# Antibody substitutions against an anti-sigma factor antagonist

The surface this antibody covers is a patch of helices and adjoining loops on an anti-sigma factor antagonist from Petrotogaceae. The helices mix nonpolar side chains with serines and lysines, while the loops carry acidic residues and tyrosines.

Target sequence: MDFTVDFSEKDSYYLIKVEGEIDAYHSATFKQKVKEKFAEPKFTKFVIDMSAVSYIDSAGLGAVVSLLKEARNLNKELVLAGLQSQVRKIFEMTKLDKIVKIVDTVEEA

Starting antibody Fv: VH: QVQLVQSGAEVKKPGSSVKVSCKASGGTFNIYDIHWVRQAPGQGLEWIGRIFPVVGTANYNQKFKGRATITADKSTSTAYMELSSLRSEDTAVYYCARWDEIEGEELAYWGQGTLVTVSS VL: QIQLTQSPSSLSASVGDRVTITCSASSSSTSLYWYQQKPGKAPKAWIYYISNLVSGVPSRFSGSGSGTDYTLTISSLQPEDFATYYCQQEGRRTATFGGGTKVEIK

A model of the two together, with the target as the first chain:
Amino acid sequence: MDFTVDFSEKDSYYLIKVEGEIDAYHSATFKQKVKEKFAEPKFTKFVIDMSAVSYIDSAGLGAVVSLLKEARNLNKELVLAGLQSQVRKIFEMTKLDKIVKIVDTVEEA
Amino acid sequence: QVQLVQSGAEVKKPGSSVKVSCKASGGTFNIYDIHWVRQAPGQGLEWIGRIFPVVGTANYNQKFKGRATITADKSTSTAYMELSSLRSEDTAVYYCARWDEIEGEELAYWGQGTLVTVSS
Amino acid sequence: QIQLTQSPSSLSASVGDRVTITCSASSSSTSLYWYQQKPGKAPKAWIYYISNLVSGVPSRFSGSGSGTDYTLTISSLQPEDFATYYCQQEGRRTATFGGGTKVEIK
């Protein structure tokens, strides 16, 4: 399964759709591509659609923490949406669900 | 800050096993991979494997598959690496390490190393 | 698995020399790191994501990469820079170190 990160502009936020596995091999690319979009001027809200993300490990979790820290430093809002049950469980077990905003669907962001 | 403290040096006979421990403190244990790396005398660094403690899954360098077992105990924030069927070429300093993708900060924490000597 | 070929395996240099160490990978990736190791000590992270200096690393160090070829450069070697340097790259669930480059006093 290919790893992809696609950016699009919505009515009130930027949408970043991620597909594949956020692991040590892809996490640097994932982090870089999302960070580049924080420069976009129209909106301060960024929703990462993770509905097509099938796997995350400690490198991927570290990338999410890094993105959250940078978003906060830039006064941007970062929301994760559509986590698959196995990925959502990892966020809950590590308590990262308490520090990053997670919603069930992009529409709820 | 994050510290990784390893168990002490061991002297082992060929054919036996060794289990090295790595206790983490000063941070969140189960969010980060723990890697195991060894270095034989006068040689370079060799990656053995890693574990993701929250799930408990481990992955190994193909060279060590069947001999290395990496585990973690979340309740004690301790990772373990067991190497079986020891040979003299397994004599090395064994390190545990945690490396994160945190920009602008120190990226890696390494244990102090555990010397394992395999001799008859 | 990722394959990393690091060269040279050793080099001798004088204080003030420009030193270049290369690392050739089987695949390109931004997940490439450099470590410094001194005898009897664990490695220290030195450069991350090809070119970013870890905090506290002197500006005489730099990293770069093109395709699958990566370099660590020391613009003017200092006495404290005599050490062994390793490149490291991460795959999906694996990691690999280069063979190391020992930088020695000429």

Numbering is sequential along each chain. Binder residues are marked VH or VL, for the heavy and light variable domains. Each design is made from the parent, the best design so far. All structures and binding outcomes here are computer predictions, not measurements.

## 1. VL Ser27Thr + VL Gly91Leu

VL Ser27 in CDR-L1 grazes target Tyr25, and VL Gly91 in CDR-L3 grazes target Ala24 and Tyr25. Is enlarging both harmful or helpful?

Result: Harmful, the prediction suggests, so the parent stays.

The variant cannot be placed reliably on the target. Crowding near target Tyr25 is plausible, but the two substitutions cannot be judged separately.

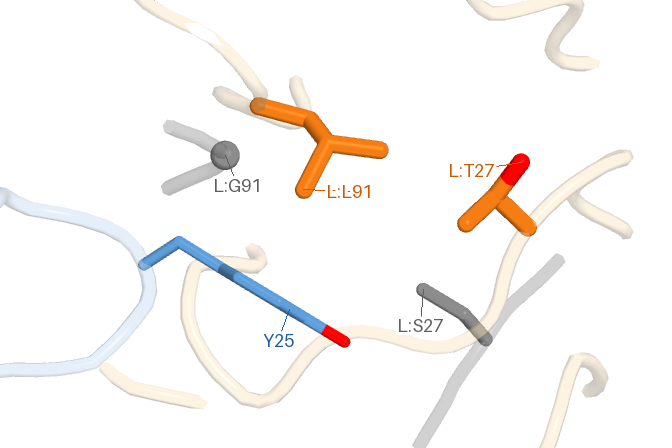
VL Ser27Thr + VL Gly91Leu with target Tyr25, showing old side chains in gray, new ones in orange and target residues in blue. Only one of the repeated predictions is pictured each time, with dashes for its possible hydrogen bonds; the text counts only contacts that most of the models share.

## 2. VL Gly91Met

VL Gly91, lightly touching target Ala24 and Tyr25, now changes alone. Is the methionine variant an improvement over the parent?

Result: No, it is a predicted step backward.

No dependable pose emerges. Even a flexible side chain may need more room than this position offers.

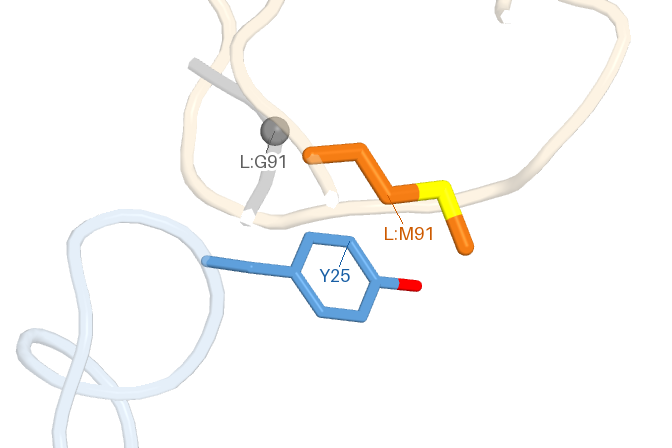
VL Gly91Met with target Tyr25.

## 3. VH Phe52Asn

VH Phe52 in CDR-H2 rests against target Asp57, Ser58, Leu61 and Ile90. What verdict would you give asparagine here?

Result: Unfavourable; predicted binding goes down.

The modelled arrangement is uncertain, but a small polar amide probably cannot replace the ring's cover over nonpolar target Leu61 and Ile90.

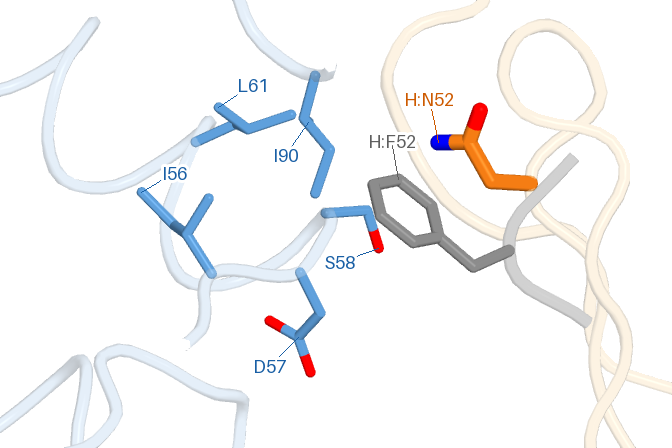
VH Phe52Asn with target Ile56, Asp57, Ser58, Leu61 and Ile90.

## 4. VH Glu105Tyr

VH Glu105 in CDR-H3 makes no consistent contact with the target. Would you label the tyrosine variant a gain, a loss or neutral?

Result: A predicted gain, and it becomes the parent.

The tyrosine has no lasting contact in this design either, so contacts do not explain the gain. Removing a charge from an acidic loop may help.

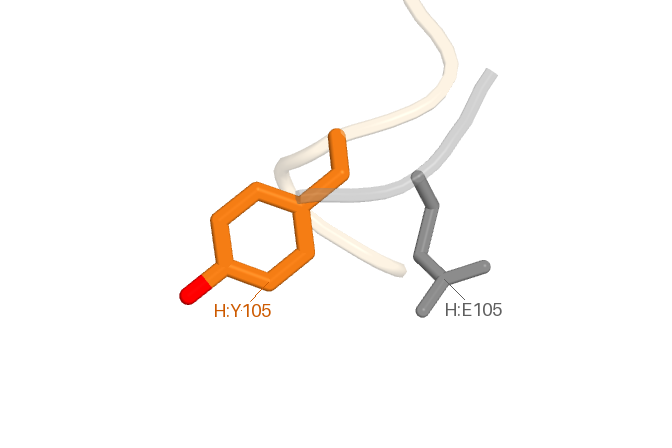
VH Glu105Tyr, with the old binder laid onto the new pose and no target residue near enough to draw.

## 5. VL Gly91Ser

In this parent, VL Gly91 just brushes target Tyr25. Is a variant with serine, a small polar residue, predicted to be the better binder?

Result: No, predicted far worse.

There is no trustworthy pose to inspect. Perhaps even serine is too large, or the loop needs a backbone conformation that glycine adopts most easily.

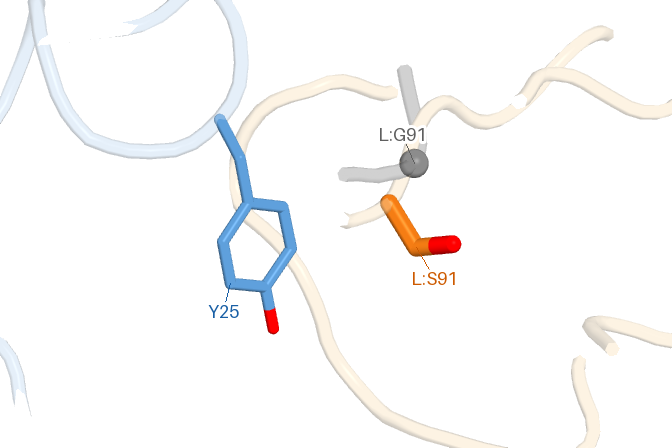
VL Gly91Ser with target Tyr25.

## 6. VH Glu101Ser + VL Ser31Asp

VH Glu101 in CDR-H3, salt-bridged to target Lys31 in the starting design, only skims target Gly62 in the parent. VL Ser31 in CDR-L1 hydrogen-bonds to the backbone of target Ala24 and Tyr25. Is this pair of substitutions harmful or helpful?

Result: Helpful, by prediction, and both are carried forward.

VH Ser101 hydrogen-bonds to target Ser58, while VL Asp31 merely grazes target Ala24 and Ala28. VH Asp33 loses a backbone hydrogen bond to target Ser58 but no longer sits near the like charge of target Asp57. The new bond and reduced repulsion may outweigh the losses, though this design isolates neither substitution.

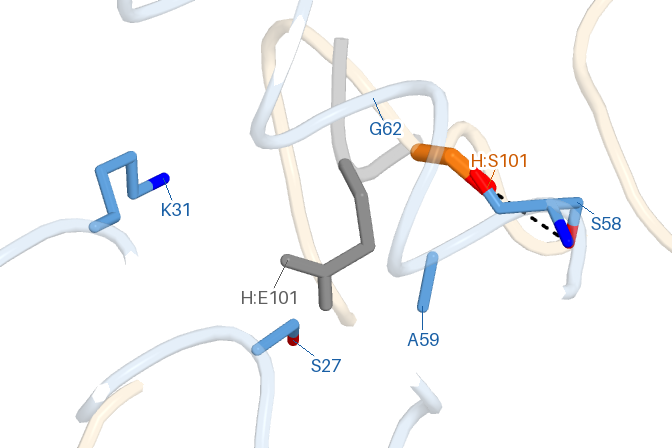
VH Glu101Ser with target Ser27, Lys31, Ser58, Ala59 and Gly62.

## 7. VH Glu106Tyr

VH Glu106 in CDR-H3 has no regular partner on the target. Does tyrosine here improve on the parent?

Result: Yes, a predicted improvement, giving a new parent.

VH Tyr106 finds no partner either. However, VH Ile31 trades packing against target Ser58 for Val65 and Thr94, and VH Asp33 settles against target Ser58. The benefit is probably indirect, through loop shape or charge.

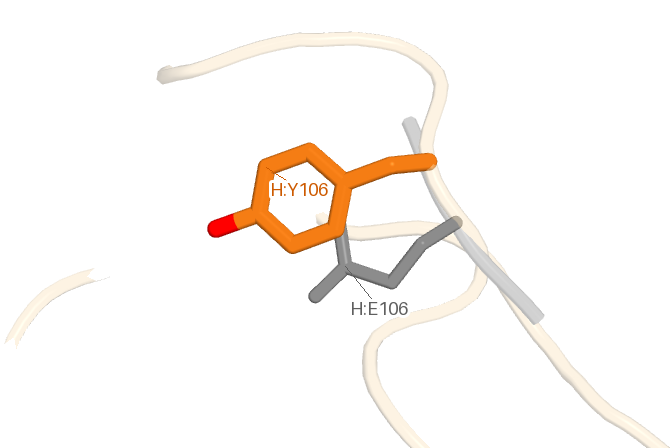
VH Glu106Tyr, with no target residue near enough to draw.

## 8. VL Gly91Glu

VL Gly91 still lies at the edge of target Tyr25. What is your verdict on glutamate?

Result: Strongly unfavourable; predicted binding falls sharply.

The glutamate makes no stable target contact. VH Ser101 gains packing against target Gly62, but VH Trp99 loses its hydrogen bond to target Ser58, and VH Ile31 and VH Asp33 lose packing. A side chain here seems to disturb how the whole antibody sits.

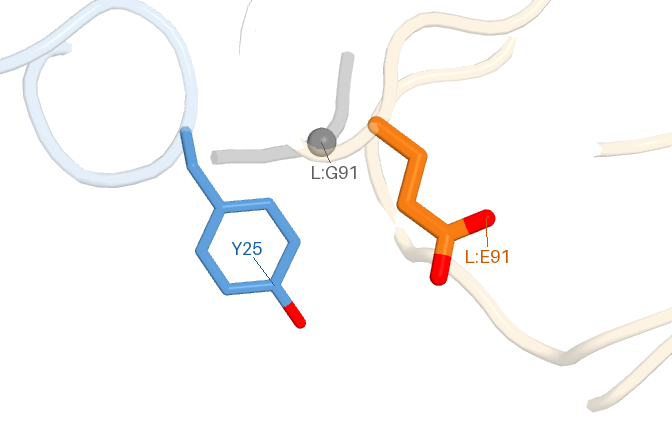
VL Gly91Glu with target Tyr25.

## 9. VH Ser101Pro + VH Ile102Val

In CDR-H3, VH Ser101 now only brushes target Gly62, and VH Ile102 lightly meets target Lys31, Ser66 and Lys69. Is this variant a gain, a loss or neutral?

Result: A large predicted loss.

The complex has no reliable pose. Proline may constrain the loop and valine shortens the side chain's reach, but this pair alone cannot apportion the cost.

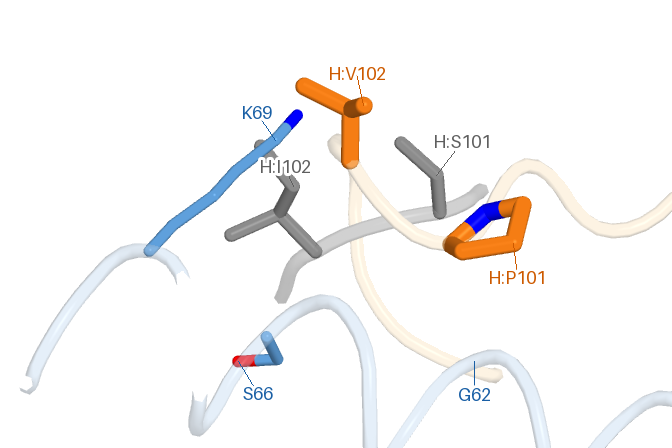
VH Ser101Pro + VH Ile102Val laid onto the parent's pose, with target Gly62, Ser66 and Lys69.

## 10. VL Tyr49Ile

VL Tyr49 in CDR-L2 lies against target Ala28. Would you expect the isoleucine variant to bind better?

Result: No, predicted worse.

Isoleucine scarcely reaches target Ala28. VL Thr30 loses its hydrogen bond to target Thr29, and VH packing shifts. A branched side chain probably covers the alanine less well than a broad ring.

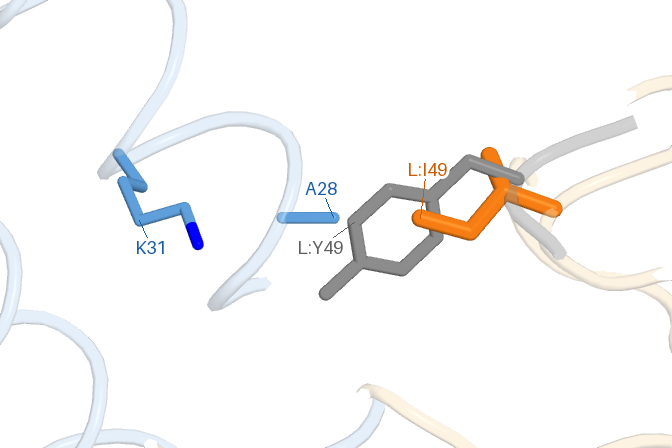
VL Tyr49Ile with target Ala28 and Lys31.

## 11. VH Gly104Trp + VL Ser28Tyr

VH Gly104 in CDR-H3 grazes target Lys31, and VL Ser28 in CDR-L1 makes a backbone hydrogen bond to target Tyr25. Are aromatic rings at both positions harmful or helpful?

Result: Very harmful, according to the prediction.

No convincing pose is available to explain why. Either ring might crowd the interface, or losing glycine might strain CDR-H3.

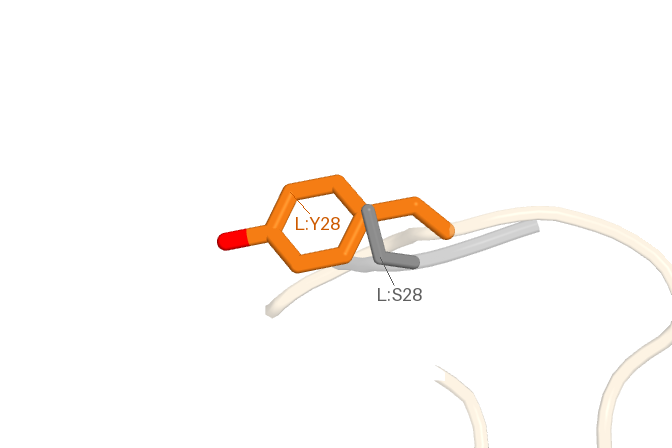
VL Ser28Tyr laid onto the parent's pose, with no target residue near enough to draw.

## 12. VH Ser101Pro

VH Ser101, in light contact with target Gly62, now changes by itself. Is the proline variant an improvement over the parent?

Result: No, it is a long step backward in predicted binding.

Proline keeps that light contact, but VH Trp99 loses its hydrogen bond to target Ser58. Packing also disappears between VH Asp33 and target Ser58, and between VH Val55 and target Ile90. Proline's rigid backbone plausibly distorts the loop, which could suffice to explain design 9.

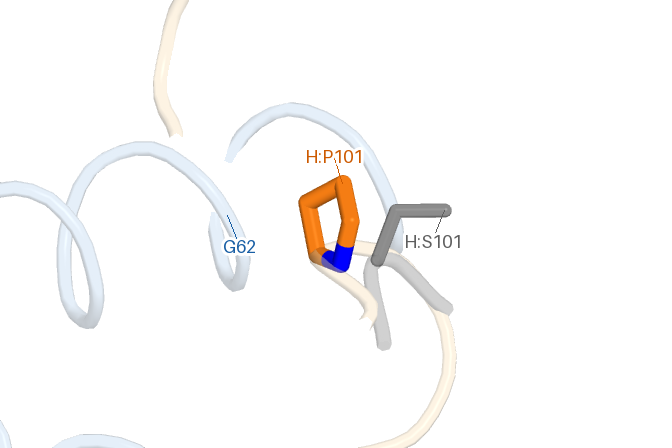
VH Ser101Pro with target Gly62.

## 13. VL Asp31Ser

VL Asp31 only skims target Ala24 and Tyr25. Is a return to the starting serine predicted to give the better binder?

Result: Yes, predicted better, and the serine is kept.

The hydrogen bonds to the backbone of target Ala24 and Tyr25 return. VH Glu103 adds a backbone hydrogen bond to target Lys31, although VH Asp33 loses packing. A hydroxyl can donate a hydrogen bond where a carboxylate cannot, which probably suits this site. This also points to VH Glu101Ser as the useful half of design 6.

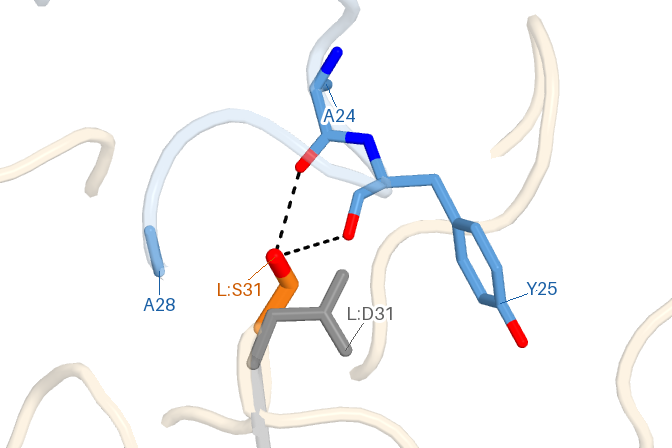
VL Asp31Ser with target Ala24, Tyr25 and Ala28.

## 14. VH Ile102Tyr + VL Arg92Tyr

VH Ile102 brushes target Lys31, Ser66 and Lys69, while VL Arg92 in CDR-L3 forms a salt bridge with target Glu21. Would you call two tyrosines a gain, a loss or neutral?

Result: A predicted gain, and both are kept.

VH Tyr102 makes backbone hydrogen bonds with target Lys31 and Ser66 and leans on target Val65 and Lys69. VL Tyr92 gives up the salt bridge and only grazes target Glu21, Asp23 and Tyr25. Contacts around target Ser58 also rearrange. Fuller coverage of the helix may explain the gain, but neither substitution is tested alone.

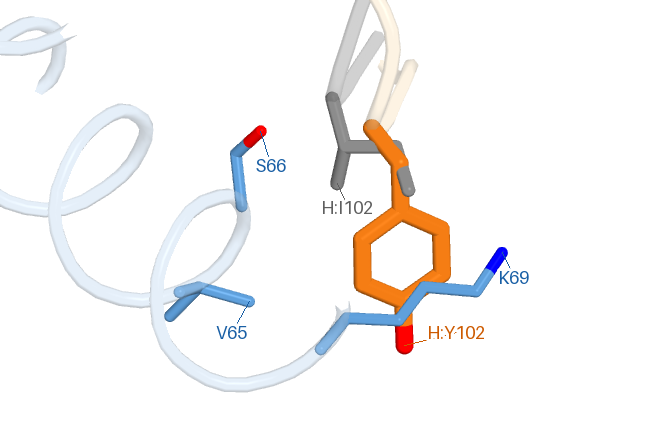
VH Ile102Tyr with target Val65, Ser66 and Lys69.

## 15. VH Ile31Phe + VH Arg50Tyr

VH Ile31 in CDR-H1 nestles among target Leu61, Val65, Thr94 and Leu96 and makes a backbone hydrogen bond to target Ser58. VH Arg50 in CDR-H2 just reaches target Ala24. What verdict would you give this pair?

Result: Strongly unfavourable; predicted binding drops steeply.

VH Phe31 exchanges target Val65 for Gly62 and loses the hydrogen bond, while VH Tyr50 grazes target Asp57. VH Phe29 and VH Asn30 lose contacts, and VH Asp33 again approaches the like charge of target Asp57. The phenylalanine may displace CDR-H1, though either substitution could be responsible.

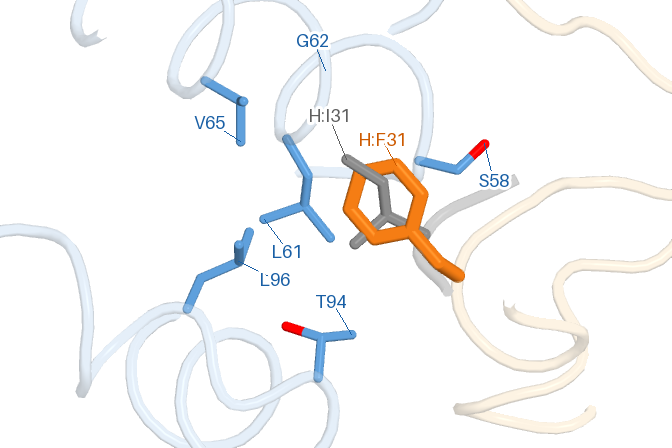
VH Ile31Phe with target Ser58, Leu61, Gly62, Val65, Thr94 and Leu96.

## What this target wants from a binder

Design 14 is the best overall, with a confidently modelled interface and far better predicted binding than the start. It carries VH Glu101Ser + VH Ile102Tyr + VH Glu105Tyr + VH Glu106Tyr + VL Arg92Tyr.

Final sequence: VH: QVQLVQSGAEVKKPGSSVKVSCKASGGTFNIYDIHWVRQAPGQGLEWIGRIFPVVGTANYNQKFKGRATITADKSTSTAYMELSSLRSEDTAVYYCARWDSYEGYYLAYWGQGTLVTVSS VL: QIQLTQSPSSLSASVGDRVTITCSASSSSTSLYWYQQKPGKAPKAWIYYISNLVSGVPSRFSGSGSGTDYTLTISSLQPEDFATYYCQQEGYRTATFGGGTKVEIK

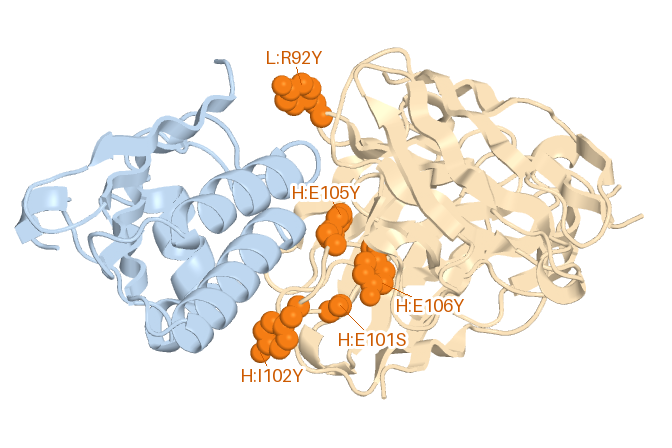
The whole final complex, with the target pale blue, the binder pale orange and side chains that differ from the start as orange spheres.

The predictions favour nonpolar and aromatic cover over the helices: VH Ile31 and VH Phe52 around target Leu61, VH Tyr102 on target Val65 and Lys69, and VL Tyr49 on target Ala28. They also favour a less acidic CDR-H3, with a small VH Ser101 alongside VH Tyr106 and VH Tyr105, which in the final complex rests on target Ala24 and Ala59.

Along the target's loops, they prefer the hydroxyl of VL Ser31 to aspartate. VL Arg93, never varied, pairs with target Glu21 and Asp23, while the salt bridge from VL Arg92 appears dispensable.

They argue against replacing VL Gly91, putting proline at VH 101, or removing the rings of VH Phe52 and VL Tyr49. Aromatic residues do not suit every site, however: VH Gly104Trp + VL Ser28Tyr and VH Ile31Phe + VH Arg50Tyr, tested only as pairs, both greatly weaken predicted binding.